Replacements in a minibinder against the RoqA carrier domain

The target is the carrier domain of the nonribosomal peptide synthase RoqA from Penicillium rubens.

Target sequence: KPTTEQERFVRASFATALSLNEEAIGMDDSFFALGGDSITAMRVLTLCRRRNMAISMQEFLSKNTVTLFCKHVILIQ

Starting binder sequence: SNLTPEEKNEVIEIAQEITREELKEVKEPMQGLRKDYQILKTAIKNSSSGETRAKLQAKFDRVNKLLEKYFVKDLKLVIRLIYLRALQ

Structure prediction before any mutation:
Amino acid sequence: KPTTEQERFVRASFATALSLNEEAIGMDDSFFALGGDSITAMRVLTLCRRRNMAISMQEFLSKNTVTLFCKHVILIQ
Amino acid sequence: SNLTPEEKNEVIEIAQEITREELKEVKEPMQGLRKDYQILKTAIKNSSSGETRAKLQAKFDRVNKLLEKYFVKDLKLVIRLIYLRALQ
């Protein structure tokens, strides 16, 4: 369950990209195990970048849960 | 090296078909791994023994690494399809 605004947004971005309800996205569930692929991953990165949260695709490969994503995202200002 | 536009398009279409077949070969194992992921996740949650949980966790970690490996292949193949489409 998300505790920060960043976690809420990233979880929502996973849900949007995967066409799932947010409730189906566990904070420690692998994006790829939830059905993610390279196209939906690109969409997550695009959605998050619009909110000034950047992570490379290489980093997302290993930081692929909402929790891990939020720990490793770089805030762009 | 001087192909007609029609010959170039034929080569591109053949490359696209080969790439789509390779992508199917990547997506099929991923489906099985996703099922394994959910089974192991539930089994870990329900386990009552530390030894059993540790063995299940090792299998779960291996499934996650394999999913990552197949995702890398998926990504390379999708990028190739995007590139080939742009040539047309």

Every structure and every effect on binding described here comes from computation, not from experiment.

Phe71, in the binder's second helix, lies against target Phe32, Asp37, Ser38, Ala41, Met57 and Leu61. Would Phe71 to Ala be likely to loosen the binder's hold? No, the hold is predicted to tighten greatly. Ala71 touches only Phe32, but binder Glu68 now reaches target Ser62, and binder Leu75 reaches target Met57. The ring probably props the helix away from the surface, while a methyl group lets it settle. This mutant becomes the parent, the design on which further replacements are made and against which they are judged.

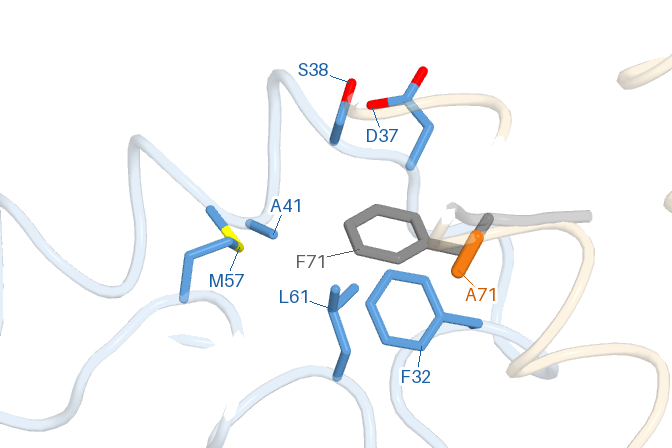
Phe71 to Ala beside target Phe32, Asp37, Ser38, Ala41, Met57 and Leu61, with the old side chain gray, the new one orange and target residues blue. Dashes in these pictures mark polar contacts in a single prediction; the discussion ignores those that don't recur across predictions.

Leu67, also in the second helix, rests on target Ala33. What does Leu67 to Lys do to predicted affinity? It lowers it sharply, and the mutant cannot be placed on the target with confidence. A charged side chain is probably a poor cover for alanine's nonpolar methyl group. Leu67 stays.

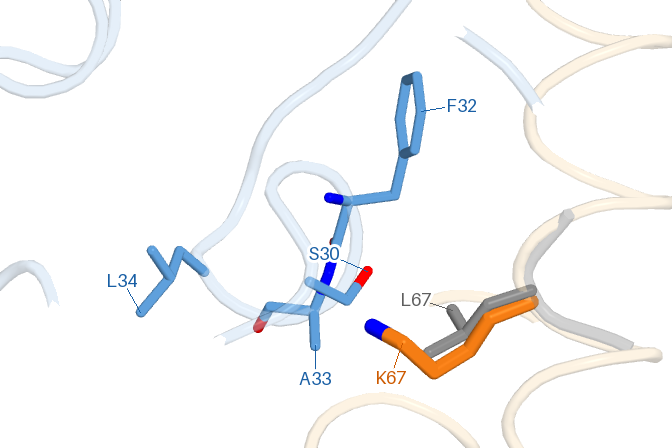
Leu67 to Lys, overlaid on the parent's pose, near target Ser30, Phe32, Ala33 and Leu34.

Gln38, in the binder's first helix, only grazes target Ala33. Would the Gln38 to Tyr mutant bind more weakly than the parent, or more strongly? Probably neither, as the two are predicted to be roughly equal. The ring does settle against Ala33, but extra contact at this fringe position seems to add little. The parent keeps Gln38.

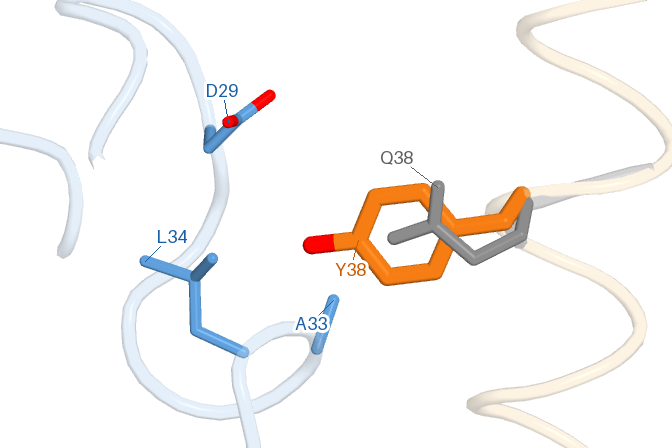
Gln38 to Tyr near target Asp29, Ala33 and Leu34.

Lys69, in the binder's second helix, has no lasting contact with the target. What would you expect from Lys69 to Tyr? Expect roughly unchanged binding. Tyrosine finds no steady partner either, so trading a charge for a ring presumably goes unnoticed by the target. The replacement is not carried forward.

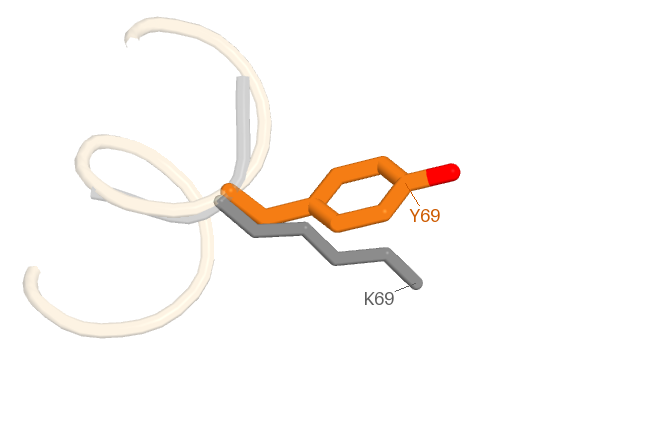
Lys69 to Tyr, with no target residue close enough to be drawn.

Asp74, in the binder's second helix, hydrogen bonds to both the backbone and the side chain of target Ser38. With Asp74 to His, would you call the result a stronger or a weaker binder? Neither, since it is predicted to be comparable to the parent. Histidine keeps both bonds and lies against target Asp37, Ser38 and Ile39, while binder Lys27 loses its salt bridge to Asp37. The preserved bonds may be what matters, or the gains and losses may cancel. Asp74 stays.

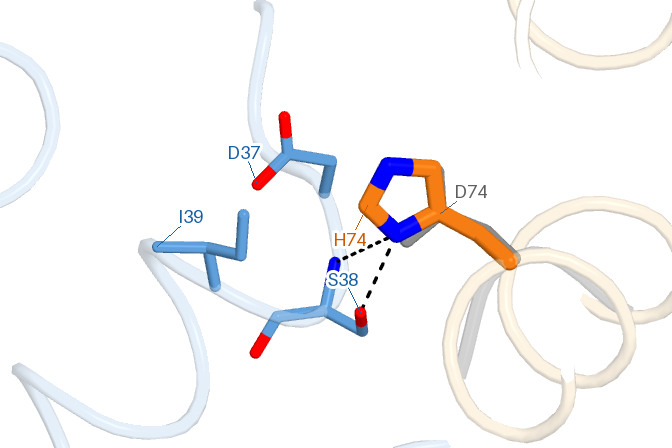
Asp74 to His beside target Asp37, Ser38 and Ile39.

Binder Ala71 sits against target Phe32. Should the Ala71 to Lys mutant bind worse than the parent? Yes, it is predicted to bind far worse, and no reliable arrangement of the complex emerges. Lysine likely restores the crowding that alanine relieved, and also pushes a charge toward a nonpolar surface. Ala71 is retained.

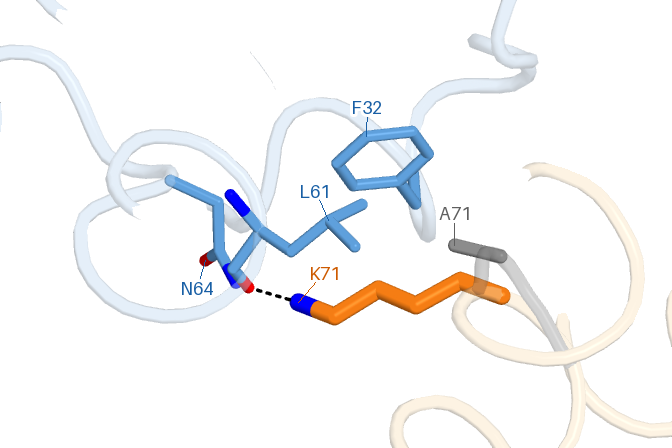
Ala71 to Lys near target Phe32, Leu61 and Asn64.

Leu75, one turn further along the binder's second helix, touches target Ser38 and Met57. Is Leu75 to Trp likely to compromise the hold on the target? No, the modelled hold tightens. Tryptophan keeps both contacts and extends to target Met42 and Leu61. Its broad ring probably covers a hydrophobic patch that leucine only partly reaches. This mutant is the new parent.

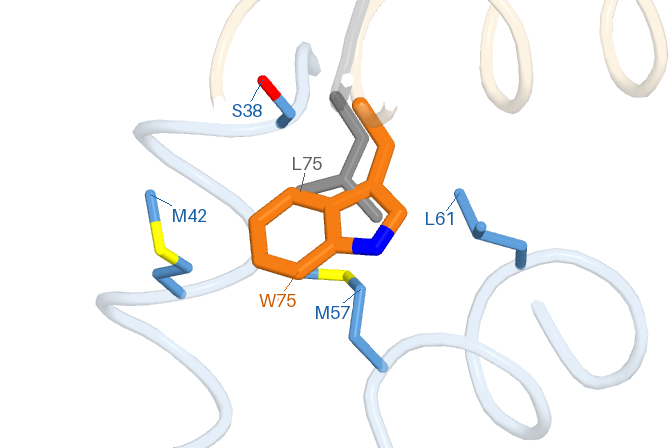
Leu75 to Trp among target Ser38, Met42, Met57 and Leu61.

Tyr37, in the binder's first helix, hydrogen bonds to target Asp29 and rests on Ala33. How does Tyr37 to Leu affect affinity? The predicted affinity falls steeply. Leucine still touches Ala33 but loses Asp29. The second helix also alters its contacts: binder Leu67 meets target Phe32, and binder Glu68 leaves target Ser62 and hydrogen bonds to Asn64. A short, wholly nonpolar side chain seems unable to span the gap to Asp29. Tyr37 stays.

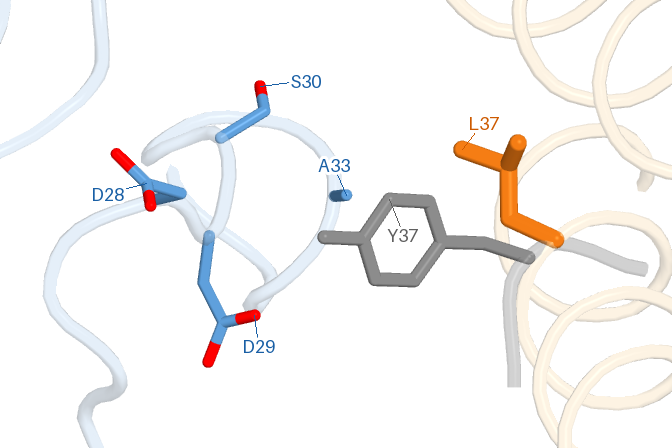
Tyr37 to Leu near target Asp28, Asp29, Ser30 and Ala33.

Binder Trp75 covers target Ser38, Met42, Met57 and Leu61. Would the Trp75 to Met mutant be weaker or stronger than the parent? Much weaker, according to the prediction. Methionine reaches only Ser38 and Met57, as leucine did. Being hydrophobic is apparently not enough here, and a slender, flexible chain makes a poor substitute for a wide ring. The parent keeps Trp75.

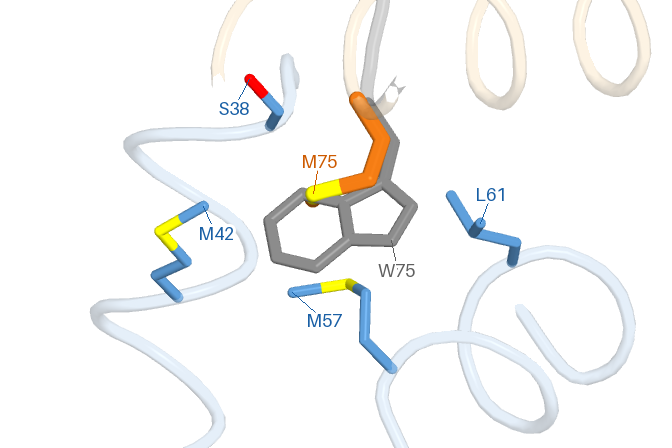
Trp75 to Met among target Ser38, Met42, Met57 and Leu61.

Binder Tyr37 lies on target Ala33 and offers its hydroxyl to Asp29. What would you expect from Tyr37 to Phe, which removes only that hydroxyl? Expect far weaker binding. The model gives no dependable placement for this mutant. As with leucine, the side chain has nothing polar to present to Asp29, which suggests that a plain benzene ring does not suffice. The replacement is dropped.

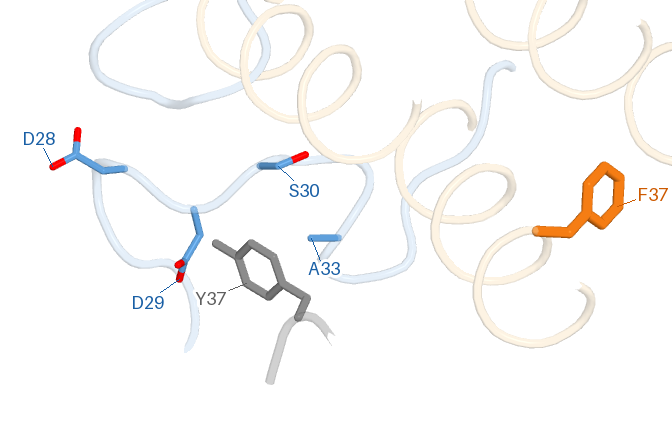
Tyr37 to Phe, overlaid on the parent's pose, near target Asp28, Asp29, Ser30 and Ala33.

Lys41, in the binder's first helix, forms a salt bridge with target Asp29. Would Lys41 to Tyr make a stronger or a weaker binder? A weaker one is predicted. Tyrosine makes no sustained contact with the target, so the likely cost is a lost charge pair with nothing gained in return. Lys41 stays.

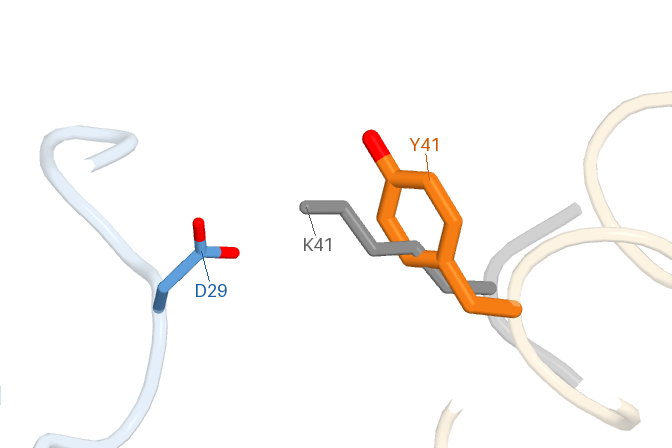
Lys41 to Tyr near target Asp29.

Binder Tyr37 still links target Asp29 and Ala33. Should the Tyr37 to Trp mutant bind worse than the parent? No, it is predicted to bind better. Tryptophan lies against Asp29, Ala33 and now Leu34, although the hydrogen bond to Asp29 is gone. That bond is therefore not essential in itself. The larger ring probably makes up for it by covering more surface, and its polar nitrogen may make it a more tolerable neighbor for aspartate than leucine or phenylalanine. This mutant becomes the parent.

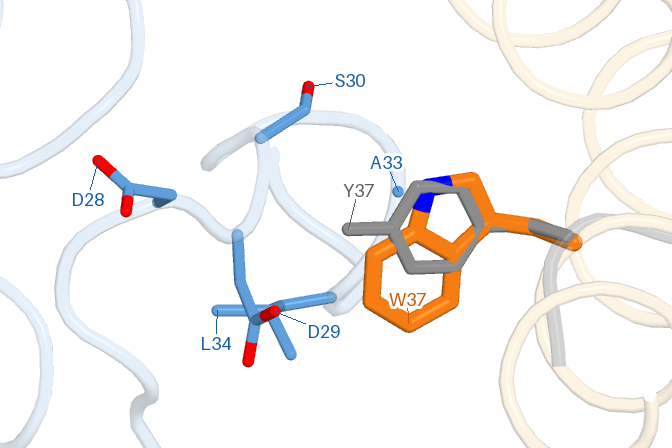
Tyr37 to Trp near target Asp28, Asp29, Ser30, Ala33 and Leu34.

Binder Leu67 also presses on target Ala33. Would Leu67 to Gln be likely to weaken the hold? Yes, the computed hold weakens greatly. Glutamine still touches Ala33 and even adds a hydrogen bond to its backbone. Taken with the lysine mutant, this suggests that the site needs nonpolar cover, and that an extra hydrogen bond does not repay its loss. Leu67 is retained.

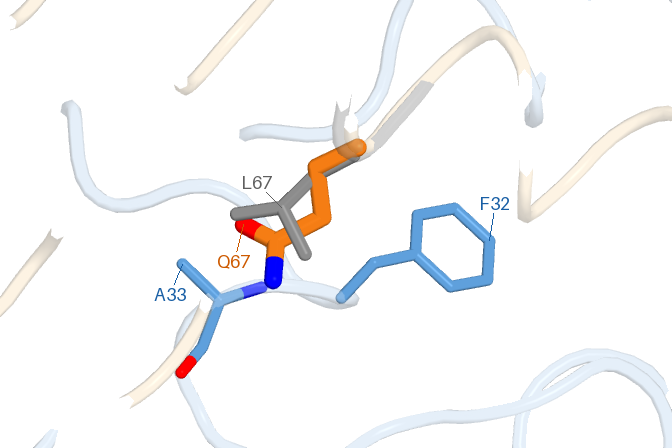
Leu67 to Gln beside target Phe32 and Ala33.

Arg34, in the binder's first helix, hydrogen bonds to the backbone of target Phe32 and Gly36 and lies against Ala33 and Gly35. What does Arg34 to Asp do to affinity? It is predicted to lower it drastically, and the binder's position becomes uncertain. Aspartate is short, cannot donate hydrogen bonds to backbone carbonyls and brings negative charge toward an acidic region, all of which probably contribute. Arg34 stays.

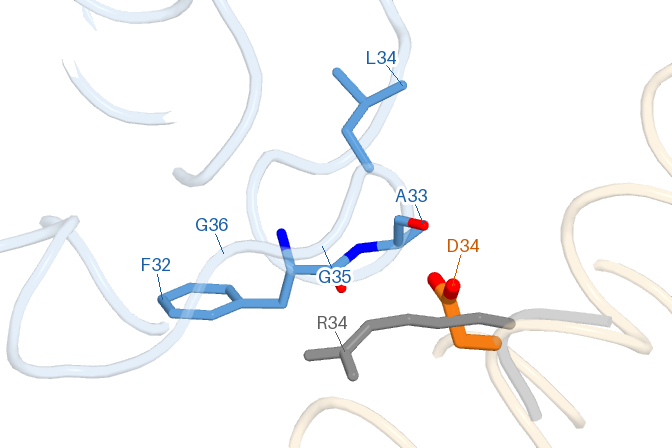
Arg34 to Asp, overlaid on the parent's pose, near target Phe32, Ala33, Leu34, Gly35 and Gly36.

Binder Asp74 keeps its two hydrogen bonds to target Ser38 in the parent that now carries Trp37 and Trp75. On this background, would the Asp74 to His mutant be weaker or stronger? Probably neither, as predicted binding is about level. Histidine again preserves both bonds and touches target Asp37, Ser38 and Ile39, while binder Lys27 loses its salt bridge. The two tryptophans do not seem to alter this trade, and the parent is unchanged.

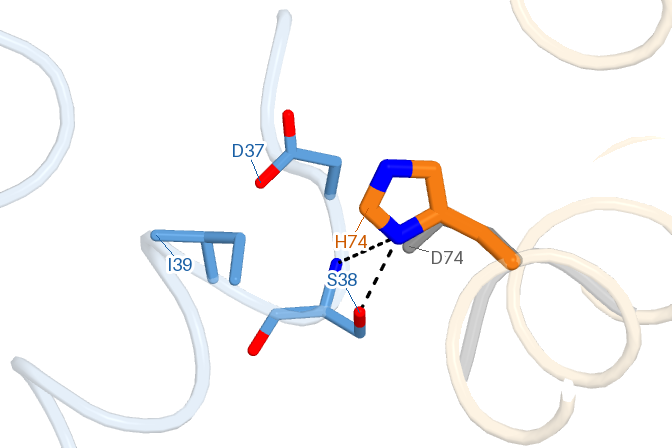
Asp74 to His beside target Asp37, Ser38 and Ile39.

Binder Asp74 meets target Ser38 with a short acidic side chain. What would you expect from the longer acid in Asp74 to Glu? Expect about the same binding. Glutamate makes both hydrogen bonds and rests on Ser38, but comes close to the like charge of target Asp37. Binder Val78 gains contact with Ser38, and binder Glu68 loses target Leu61. Length seems to matter little while the bonds survive. Asp74 stays.

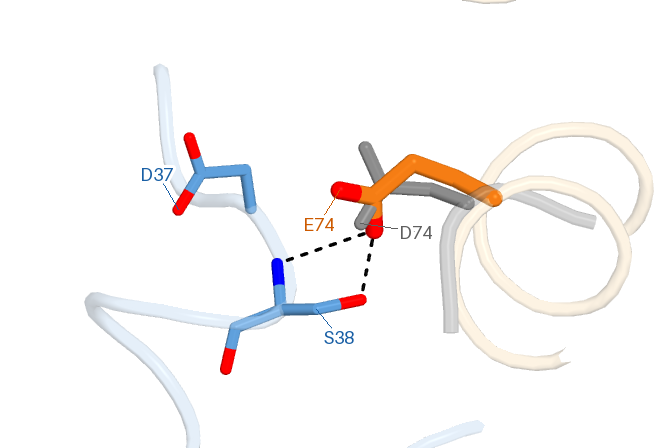
Asp74 to Glu beside target Asp37 and Ser38.

Val72, in the binder's second helix, touches target Leu61. Would you call the Val72 to Arg mutant a stronger or a weaker binder? Neither, for the prediction is much like the parent's. Arginine keeps the Leu61 contact and adds a hydrogen bond to target Gln58. Its hydrocarbon stem probably stands in for valine, while the new bond may be too exposed to water to add much. The parent keeps Val72.

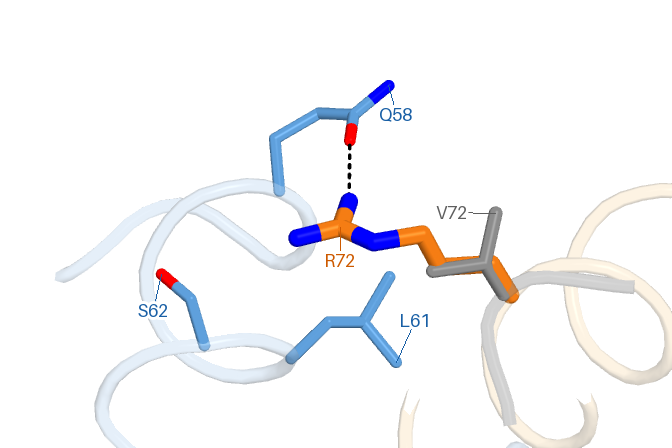
Val72 to Arg near target Gln58, Leu61 and Ser62.

Binder Asp74 holds target Ser38 by backbone and side chain. Should the Asp74 to Gly mutant bind worse than the parent? Yes, far worse in the model. Glycine hardly reaches Ser38 and makes neither bond. Binder Trp75 exchanges its packing on Ser38 for a backbone hydrogen bond, and binder Lys27 loses its salt bridge to target Asp37. Histidine loses that bridge without a predicted penalty, so the missing bonds from position 74 are the likelier cause, perhaps along with glycine's tendency to loosen a helix. Asp74 is retained.

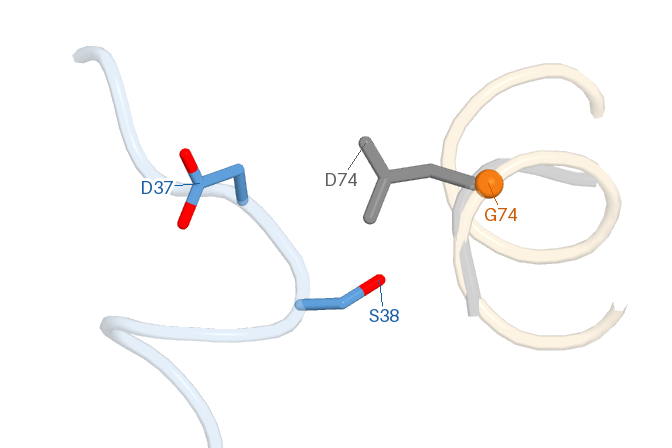
Asp74 to Gly beside target Asp37 and Ser38.

Binder Trp37 spreads over target Asp29, Ala33 and Leu34. Would Trp37 to Lys be likely to compromise the hold? Yes, a severe loss is predicted, with no trustworthy placement of the binder. Lysine could in principle pair with Asp29, but it probably cannot replace the ring's flat surface over Ala33 and Leu34. Trp37 stays.

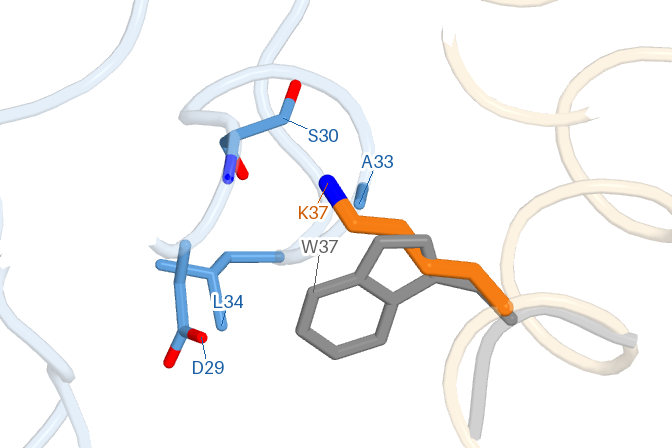
Trp37 to Lys, overlaid on the parent's pose, near target Asp29, Ser30, Ala33 and Leu34.

The best design overall carries Phe71 to Ala, Leu75 to Trp and Tyr37 to Trp. Its interface is modelled with confidence, and it is predicted to bind far better than the starting binder.

Final binder sequence: SNLTPEEKNEVIEIAQEITREELKEVKEPMQGLRKDWQILKTAIKNSSSGETRAKLQAKFDRVNKLLEKYAVKDWKLVIRLIYLRALQ

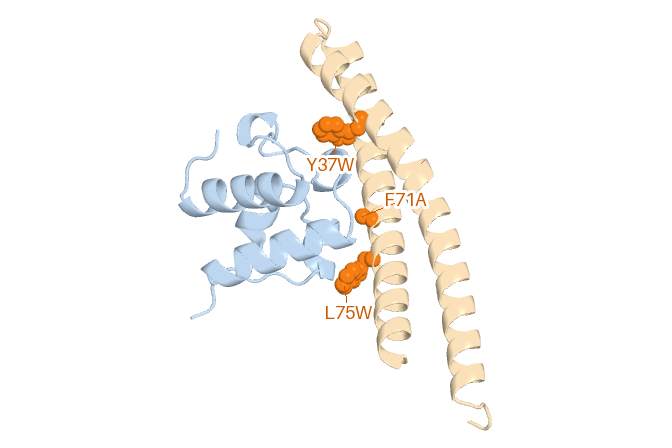
The whole final complex, with the target pale blue, the binder pale orange and the side chains that differ from the start as orange spheres.

Against the target's stretch from Asp29 to Gly36, the predictions favor arginine at binder position 34 to bond with the backbone, and lysine at 41 to pair with Asp29. Position 37 does best with a large aromatic side chain bearing a polar group, tryptophan ahead of tyrosine. Position 67 calls for a nonpolar side chain such as leucine over target Ala33.

Along the rest of the binder's second helix, they favor a small residue at 71 against target Phe32, and a broad tryptophan at 75 over target Ser38, Met57 and Leu61. Position 74 needs a side chain that hydrogen bonds to Ser38, and aspartate, glutamate and histidine serve about equally. The replacements tried at 38, 69 and 72 make little predicted difference.

The predictions argue against bulk or charge at binder position 71, polar side chains at 67, an acid at 34, loss of the positive charge at 41, glycine at 74, methionine at 75, and leucine, phenylalanine or lysine at 37. Added contacts alone are a poor guide, since the modelled fit improves both by shrinking a side chain that seems crowded and by enlarging those with surface left to cover.